The target is a PilZ domain-containing protein from Oceanospirillales.

Target sequence: MIDRDYSEKRGYMRMNMDAPATLKLADGTQKHCTCKDLSAIGMLLETDTAIPLDDTLEVHVPAFSNQFSPLDAEVRVTRVDEPEPGLYHLGVEILQMK

Starting minibinder sequence: QAAEAAKAAAEKKRKRKIIRRIFRRLFRPFLTRVKRIIKPFGGGGPPPPPPPPPTPDEIIDRLSPEGQKVFFDLFLDMLRAAFREARRILKRQ

Structure prediction before any mutation:
Amino acid sequence: MIDRDYSEKRGYMRMNMDAPATLKLADGTQKHCTCKDLSAIGMLLETDTAIPLDDTLEVHVPAFSNQFSPLDAEVRVTRVDEPEPGLYHLGVEILQMK
Amino acid sequence: QAAEAAKAAAEKKRKRKIIRRIFRRLFRPFLTRVKRIIKPFGGGGPPPPPPPPPTPDEIIDRLSPEGQKVFFDLFLDMLRAAFREARRILKRQ
């Protein structure tokens, strides 16, 4: 019964919290990044690596406790911003979880 | 070619709707689990549950750093469950 909640709709599916993450690029390169925002459909990632729009990559988000499994997802880049020189914010959509 | 792109976009939109629907169904039980588990870590306890339920950010804002980490792990767990269920539904077509 969540229909009444659409007036606050964006906040329920999304969590804003910085967490460490790892990108695995198509060529096998791995880069550290920060997950700034996580939701049921996507993520906001902060990285020093420019990744083209529409590229597909893997994101690994470790759990803080070893009692929980990490999140491993295949994602596609849907938005690229450069808020500061050499710092990129990637909006990604989650294609599937492993 | 334009027709194929539109078809792919429509299928993606359909998949997202399914995931959103599953997430909404899982969110209330997730909140129940959060309240049960995080009580021992002592982040400020919420008042009696308001209607509507609090958002993740509202909960995180009231938690200790230790509680925030547990909340994060529980949220990851819920997301994984939502995608697993979505995959199951899509296979049944």
């Amino acid at each position: 019964m969540i229909d009444r909640d659409y007036s606050e709709k964006r906040g329920y599916m999304r969590m804003n919290m910085d967490a460490p993450a790892t990108l695995k690029l198509a060529d096998g390169t791995q880069k550290h990044c920060t997950c700034k925002d996580l939701s049921a459909i996507g993520m906001l990632l902060e990285t020093d690596t420019a990744i083209p729009l529409d590229d597909t990559l893997e994101v690994h988000v470790p759990a803080f406790s070893n009692q929980f499994s990490p999140l491993d997802a295949e994602v596609r880049v849907t938005r690229v911003d450069e808020p500061e020189p050499g710092l990129y914010h990637l909006g990604v959509e989650i294609l599937q979880m492993k | 070619q334009a027709a194929e792109a539109a078809k792919a976009a429509a299928e993606k939109k359909r998949k997202r709707k399914i995931i959103r629907r599953i997430f909404r169904r899982l969110f209330r039980p997730f909140l129940t689990r959060v309240k049960r588990i995080i009580k021992p870590f002592g982040g400020g306890g919420p008042p009696p549950p308001p209607p509507p339920p609090p958002t993740p950010d509202e909960i995180i804002d009231r938690l200790s750093p230790e509680g925030q980490k547990v909340f994060f792990d529980l949220f990851l767990d819920m997301l994984r469950a939502a995608f697993r269920e979505a995959r199951r539904i899509l296979k049944r077509q």

All structures and effects described here are computed predictions, not experimental measurements.

Trial 1 combines D73E and F83W in the binder's third helix and is predicted to be harmful. Asp73 hydrogen-bonds to the backbone of target Phe64 and Ser65, whereas the longer glutamate keeps only the Phe64 bond. Trp83 gains a bond to the backbone of target Ala40, but the binder's loop loses one to target Tyr12. Neither substitution can be blamed alone.

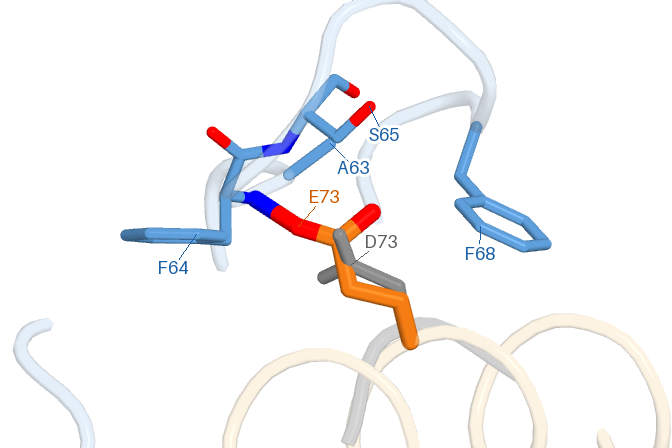
D73E with target Ala63, Phe64, Ser65 and Phe68, showing the old side chain in gray, the new one in orange and target residues in blue. Dashes in these pictures mark polar contacts in a single prediction; the text goes by what most predictions agree on, which may be fewer bonds.

Trial 2 introduces R80K and F83R, a pair predicted to be helpful. Lys80 reproduces the arginine's contacts, including hydrogen bonds to the backbone of target Ser69 and Pro70. Where Phe83 offered only packing, Arg83 bonds to the backbone of target Ala40, Ile94 and Leu95 while still lying against Met97. Exposed carbonyls suit a long hydrogen-bond donor, which may explain the gain. Both substitutions enter the parent sequence.

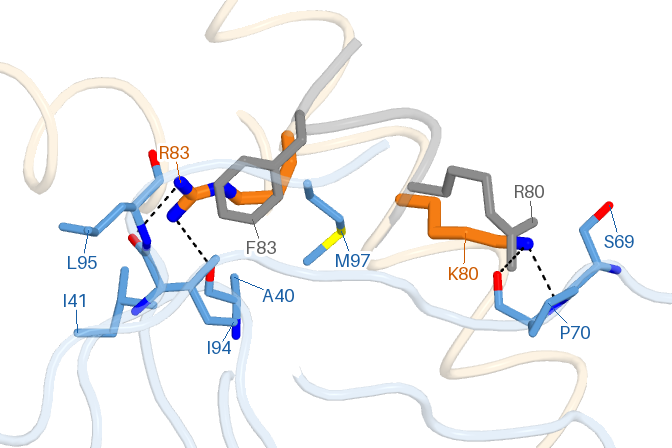
F83R and R80K with target Ala40, Ser69, Pro70, Ile94, Leu95 and Met97.

In trial 3, R28L, P56E, K69Y and L79I are together predicted to be very harmful. No reliable binding arrangement emerges, so the cause is unresolved. In the parent sequence, Arg28 has no lasting contact, Pro56 meets target Tyr12, Arg14 and Met15, Lys69 touches target Phe64, and Leu79 rests on target Leu38, Ser39 and Ala40.

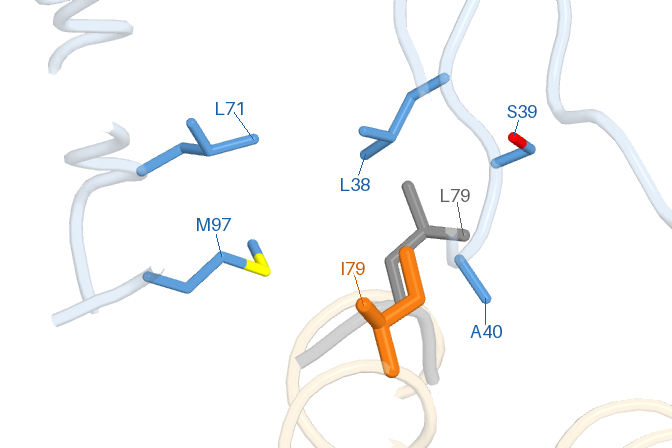
L79I with target Leu38, Ser39, Ala40, Leu71 and Met97.

Trial 4 tests F23L, R28K and P53T, and the set is predicted to be helpful. The smaller Leu23 keeps target Tyr12 but releases Met13, which binder Phe27 and Phe75 now contact. Position 28 stays off the interface, and Thr53 loses the proline's backbone bond to target Tyr12. Repacking around target Met13 may contribute, although the contacts give no clear explanation. All three are carried forward.

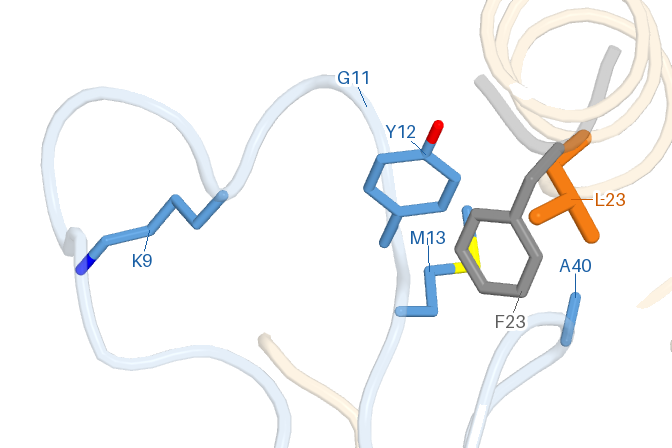
F23L with target Gly11, Tyr12, Met13 and Ala40.

For trial 5, the combination of I19A, R24F, K69L and D77E is predicted to be strongly harmful. The model cannot place this variant with confidence. The original residues make modest contacts at most: Ile19 grazes target Ala40, Lys69 and Asp77 lie against target Phe64 and Phe68, and Arg24 has no stable partner. These contacts do not account for so large a loss.

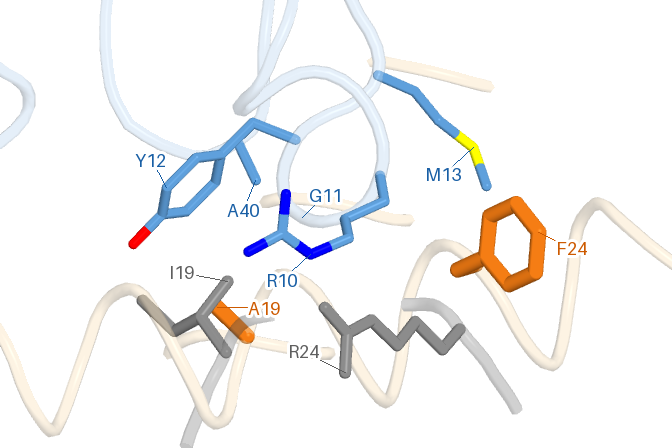
R24F and I19A, overlaid on the parent's pose, with target Arg10, Gly11, Tyr12, Met13 and Ala40.

Trial 6 makes T32R, D57N, F72T and D73W, with an effect predicted to be harmful. Trp73 spreads across more of the target, from Val61 to Leu71, but forfeits the aspartate's backbone bonds to Phe64 and Ser65. Thr72 gives up target Ala19, Val61 and Phe64, Asn57 bonds only to the backbone of target Asn16, and Arg32 makes no lasting contact. The added aromatic packing apparently does not offset these losses.

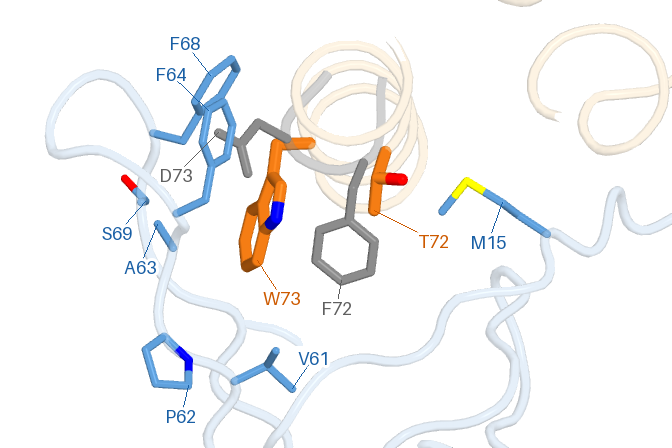
D73W and F72T with target Met15, Val61, Pro62, Ala63, Phe64 and Phe68.

In trial 7, D57T, I60Y, F72T and L76I are jointly predicted to be helpful. Thr72 only brushes target Met15 and Met17, while Ile76 trades target Ala63 for Leu38 and Val61 and keeps Leu71. The branched isoleucine may thus take over some hydrophobic surface vacated by Phe72. Tyr60 covers the same methionines as Ile60, and Thr57 retains the bond to the backbone of target Asn16. Binder Arg33 also gains target Phe68, and binder Glu66 and Val70 gain Phe64. All four substitutions join the parent sequence, showing that F72T is acceptable in this company.

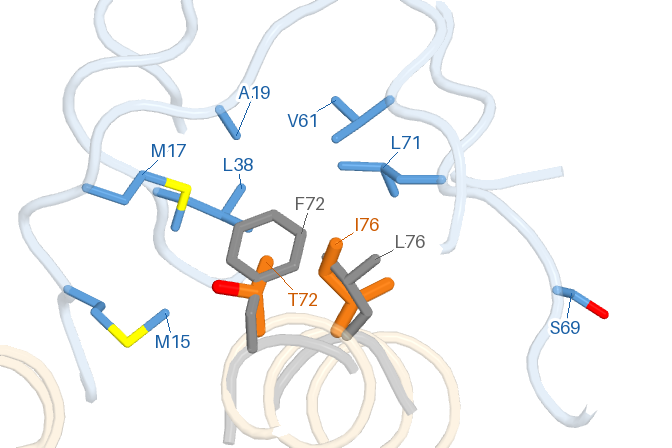
F72T and L76I with target Met15, Met17, Ala19, Leu38, Val61 and Leu71.

Trial 8 brings in R20Y, R24Y, L79Y and K80V and is predicted to be severely harmful. The binder shifts, with Tyr20 and Tyr24 settling on target Met13. Tyr79 bonds to the backbone of target Ser39 but leaves Ala40 and Met97, and Val80 cannot replace the lysine's bond to target Pro70. The larger ring at position 79 may contribute to the displacement.

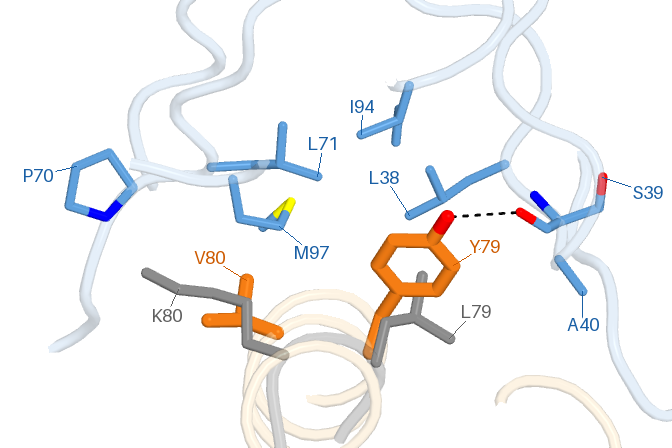
L79Y and K80V with target Leu38, Ser39, Ala40, Pro70, Ile94 and Met97.

The substitutions of trial 9, K12A, R33I, Y60F and L79F, are predicted to be very harmful. No dependable complex is obtained. Alanine cannot form Lys12's salt bridge to target Glu93, and the other changes alter residues facing target Phe68 (Arg33), Met15 and Met17 (Tyr60), and Leu38 to Ala40 (Leu79). Their individual effects cannot be separated.

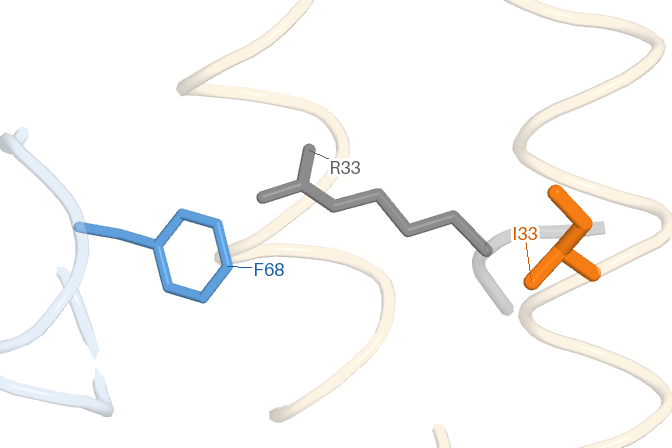
R33I, overlaid on the parent's pose, with target Phe68.

Trial 10 combines L74V, F75I and K80W, which are predicted to be highly harmful. The binder's placement becomes uncertain. In the parent sequence, Leu74 touches target Phe68, and Phe75 spans target Met13, Arg14, Met15 and Leu38. Smaller, beta-branched replacements could cover less surface and weaken the helix, while tryptophan may fit poorly where Lys80 bonds to target Pro70.

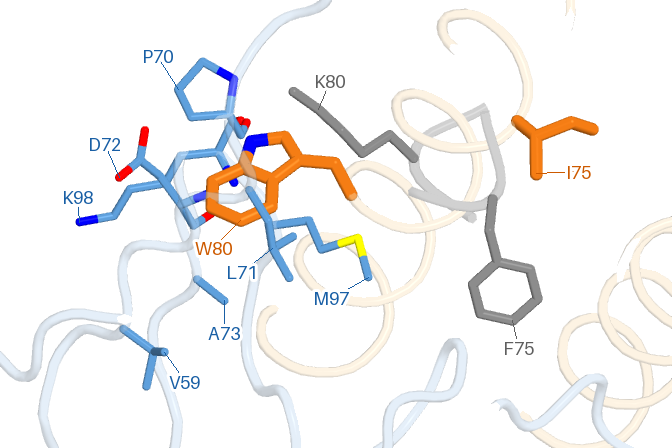
F75I and K80W, overlaid on the parent's pose, with target Val59, Pro70, Leu71, Met97 and Lys98.

In trial 11, K13R and K69E are predicted to be harmless, leaving the design about level with the parent sequence, which is retained. Neither residue at position 13 holds a target contact. Glu69 lies against target Phe64 as lysine does, suggesting that this contact does not depend on charge.

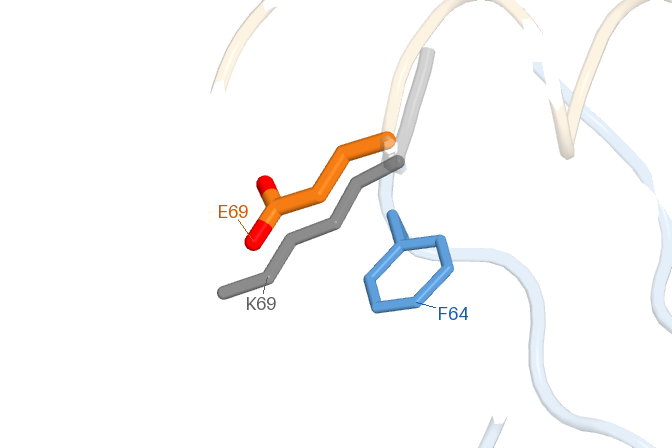
K69E with target Phe64.

Trial 12 tests L23M, K69G and K80H, a set predicted to be harmless but without benefit. Met23 keeps target Met13 and adds Ala40, while Gly69 nearly loses target Phe64. His80 preserves both the bond to the backbone of target Pro70 and the packing against Met97, so another donor seems able to serve here. The parent sequence is unchanged.

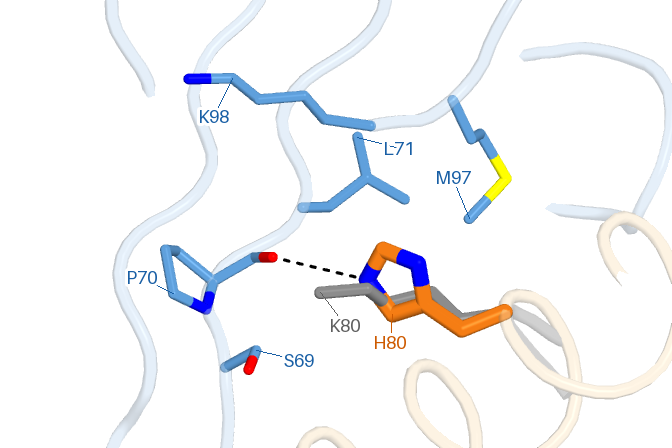
K80H with target Ser69, Pro70, Leu71, Met97 and Lys98.

Trial 13 pairs I22Q with K69E and is predicted to be strongly harmful. Glu69 still touches target Phe64, but the binder moves and Lys12 loses its salt bridge to target Glu93. Because K69E is tolerated in trial 11, I22Q is the likelier cause. Position 22 has no stable target contact, so a polar residue there may disturb the binder's own packing.

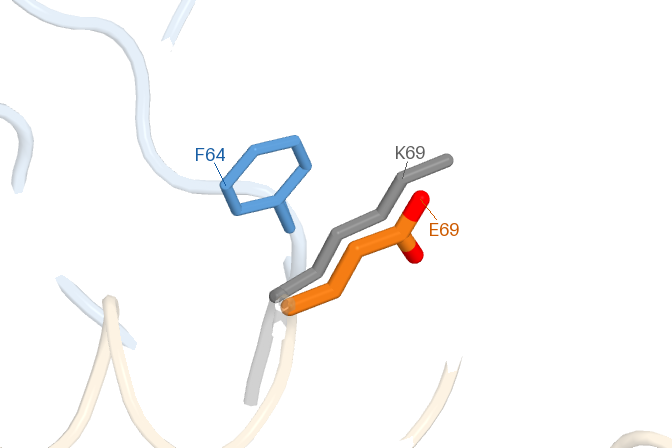
K69E with target Phe64.

In trial 14, I19R, L23F, I76M and L79I are predicted to be very harmful. Locally, little is lost: Phe23 adds target Tyr12, Met76 adds target Ala63, Ile79 keeps the leucine's partners, and Arg19 grazes target Ile41 instead of Ala40. However, binder Lys12 and Arg16 lose their contacts with target Glu93 and Ile41, respectively, suggesting a less well seated first helix.

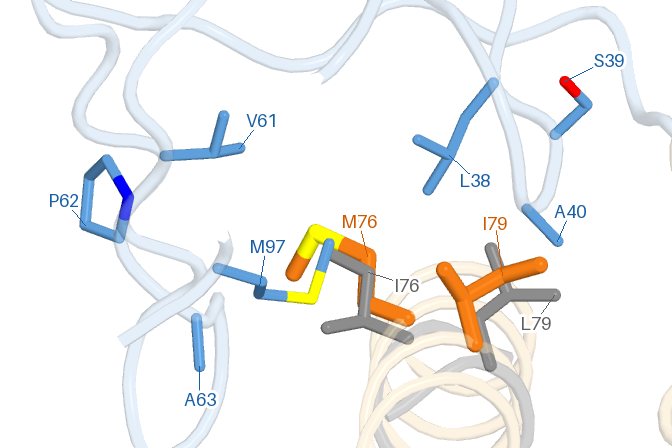
L79I and I76M with target Leu38, Ser39, Ala40, Val61, Ala63 and Met97.

Trial 15 applies F27Q, P56G, V70I and I76R, and the result is predicted to be severely harmful. Arg76 loses target Leu38 and Val61 and puts a charge beside Ala63 and Leu71, a plausible penalty on this nonpolar surface. Ile70 leaves target Phe64, Gly56 exchanges packing against target Met15 for a backbone bond with Arg14, and Gln27 stays on target Met13.

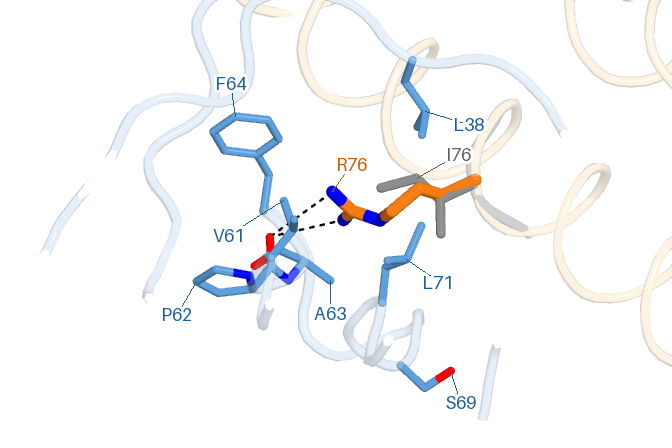
I76R with target Leu38, Val61, Ala63, Phe64 and Leu71.

Trial 16 combines R16L, R33K, Y60G and D73E, together predicted to be highly harmful. Leu16 cannot keep the arginine's salt bridge to target Glu93, Lys33 leaves target Phe68, and Gly60 uncovers target Met15 and Met17. Glu73 again lacks the bond to target Ser65. These losses probably add up.

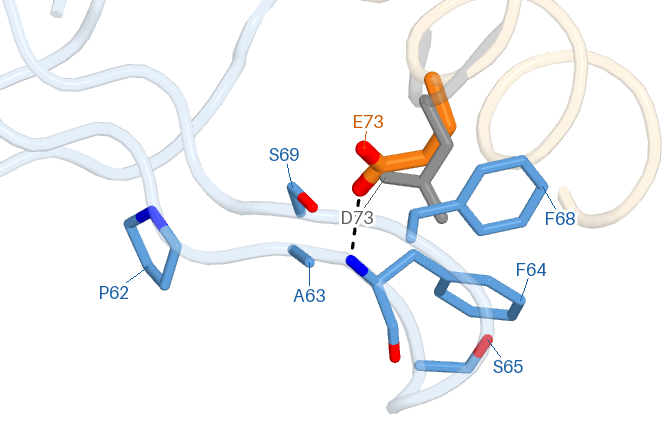
D73E with target Ala63, Phe64, Ser65 and Phe68.

The best design comes from trial 7 and carries F23L, R28K, P53T, D57T, I60Y, F72T, L76I, R80K and F83R. It is predicted to be a large improvement on the start, with a confidently modelled interface.

Final sequence: QAAEAAKAAAEKKRKRKIIRRILRRLFKPFLTRVKRIIKPFGGGGPPPPPPPTPTPTEIYDRLSPEGQKVFTDLFIDMLKAARREARRILKRQ

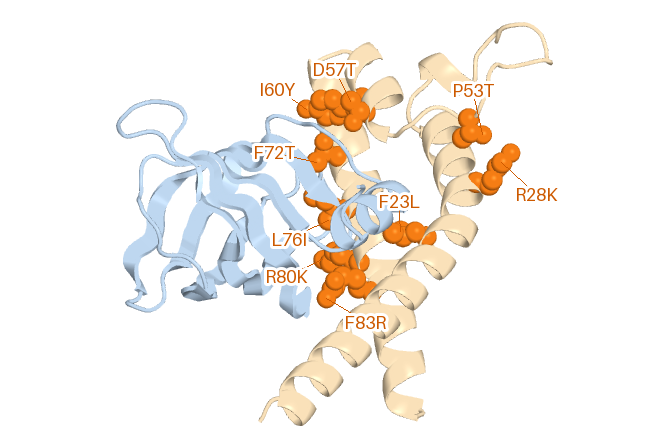
The final complex, with the target in pale blue, the binder in pale orange and side chains that differ from the start as orange spheres.

The predictions favor a binder whose third helix combines hydrophobic packing with hydrogen bonds to the target's exposed backbone. Binder Phe75, Ile76 and Leu79 cover the nonpolar surface around target Leu38, while Leu23, Phe27 and Tyr60 cover target Met13, Met15 and Met17. Around them, the favored polar residues are a short aspartate at 73 for target Phe64 and Ser65, a donor such as lysine or histidine at 80 for target Pro70, and arginine at 83 for target Ala40 and Leu95. Binder Lys12 and Arg16 supply positive charge for target Glu93, whereas position 69 tolerates glutamate or glycine.

The predictions disfavor replacing Asp73 or Leu79, placing a charge at 76, stripping the side chain at 60, removing the salt bridges to target Glu93, and making position 22 polar. Because every trial changes several residues at once, these preferences remain inferences from combined substitutions.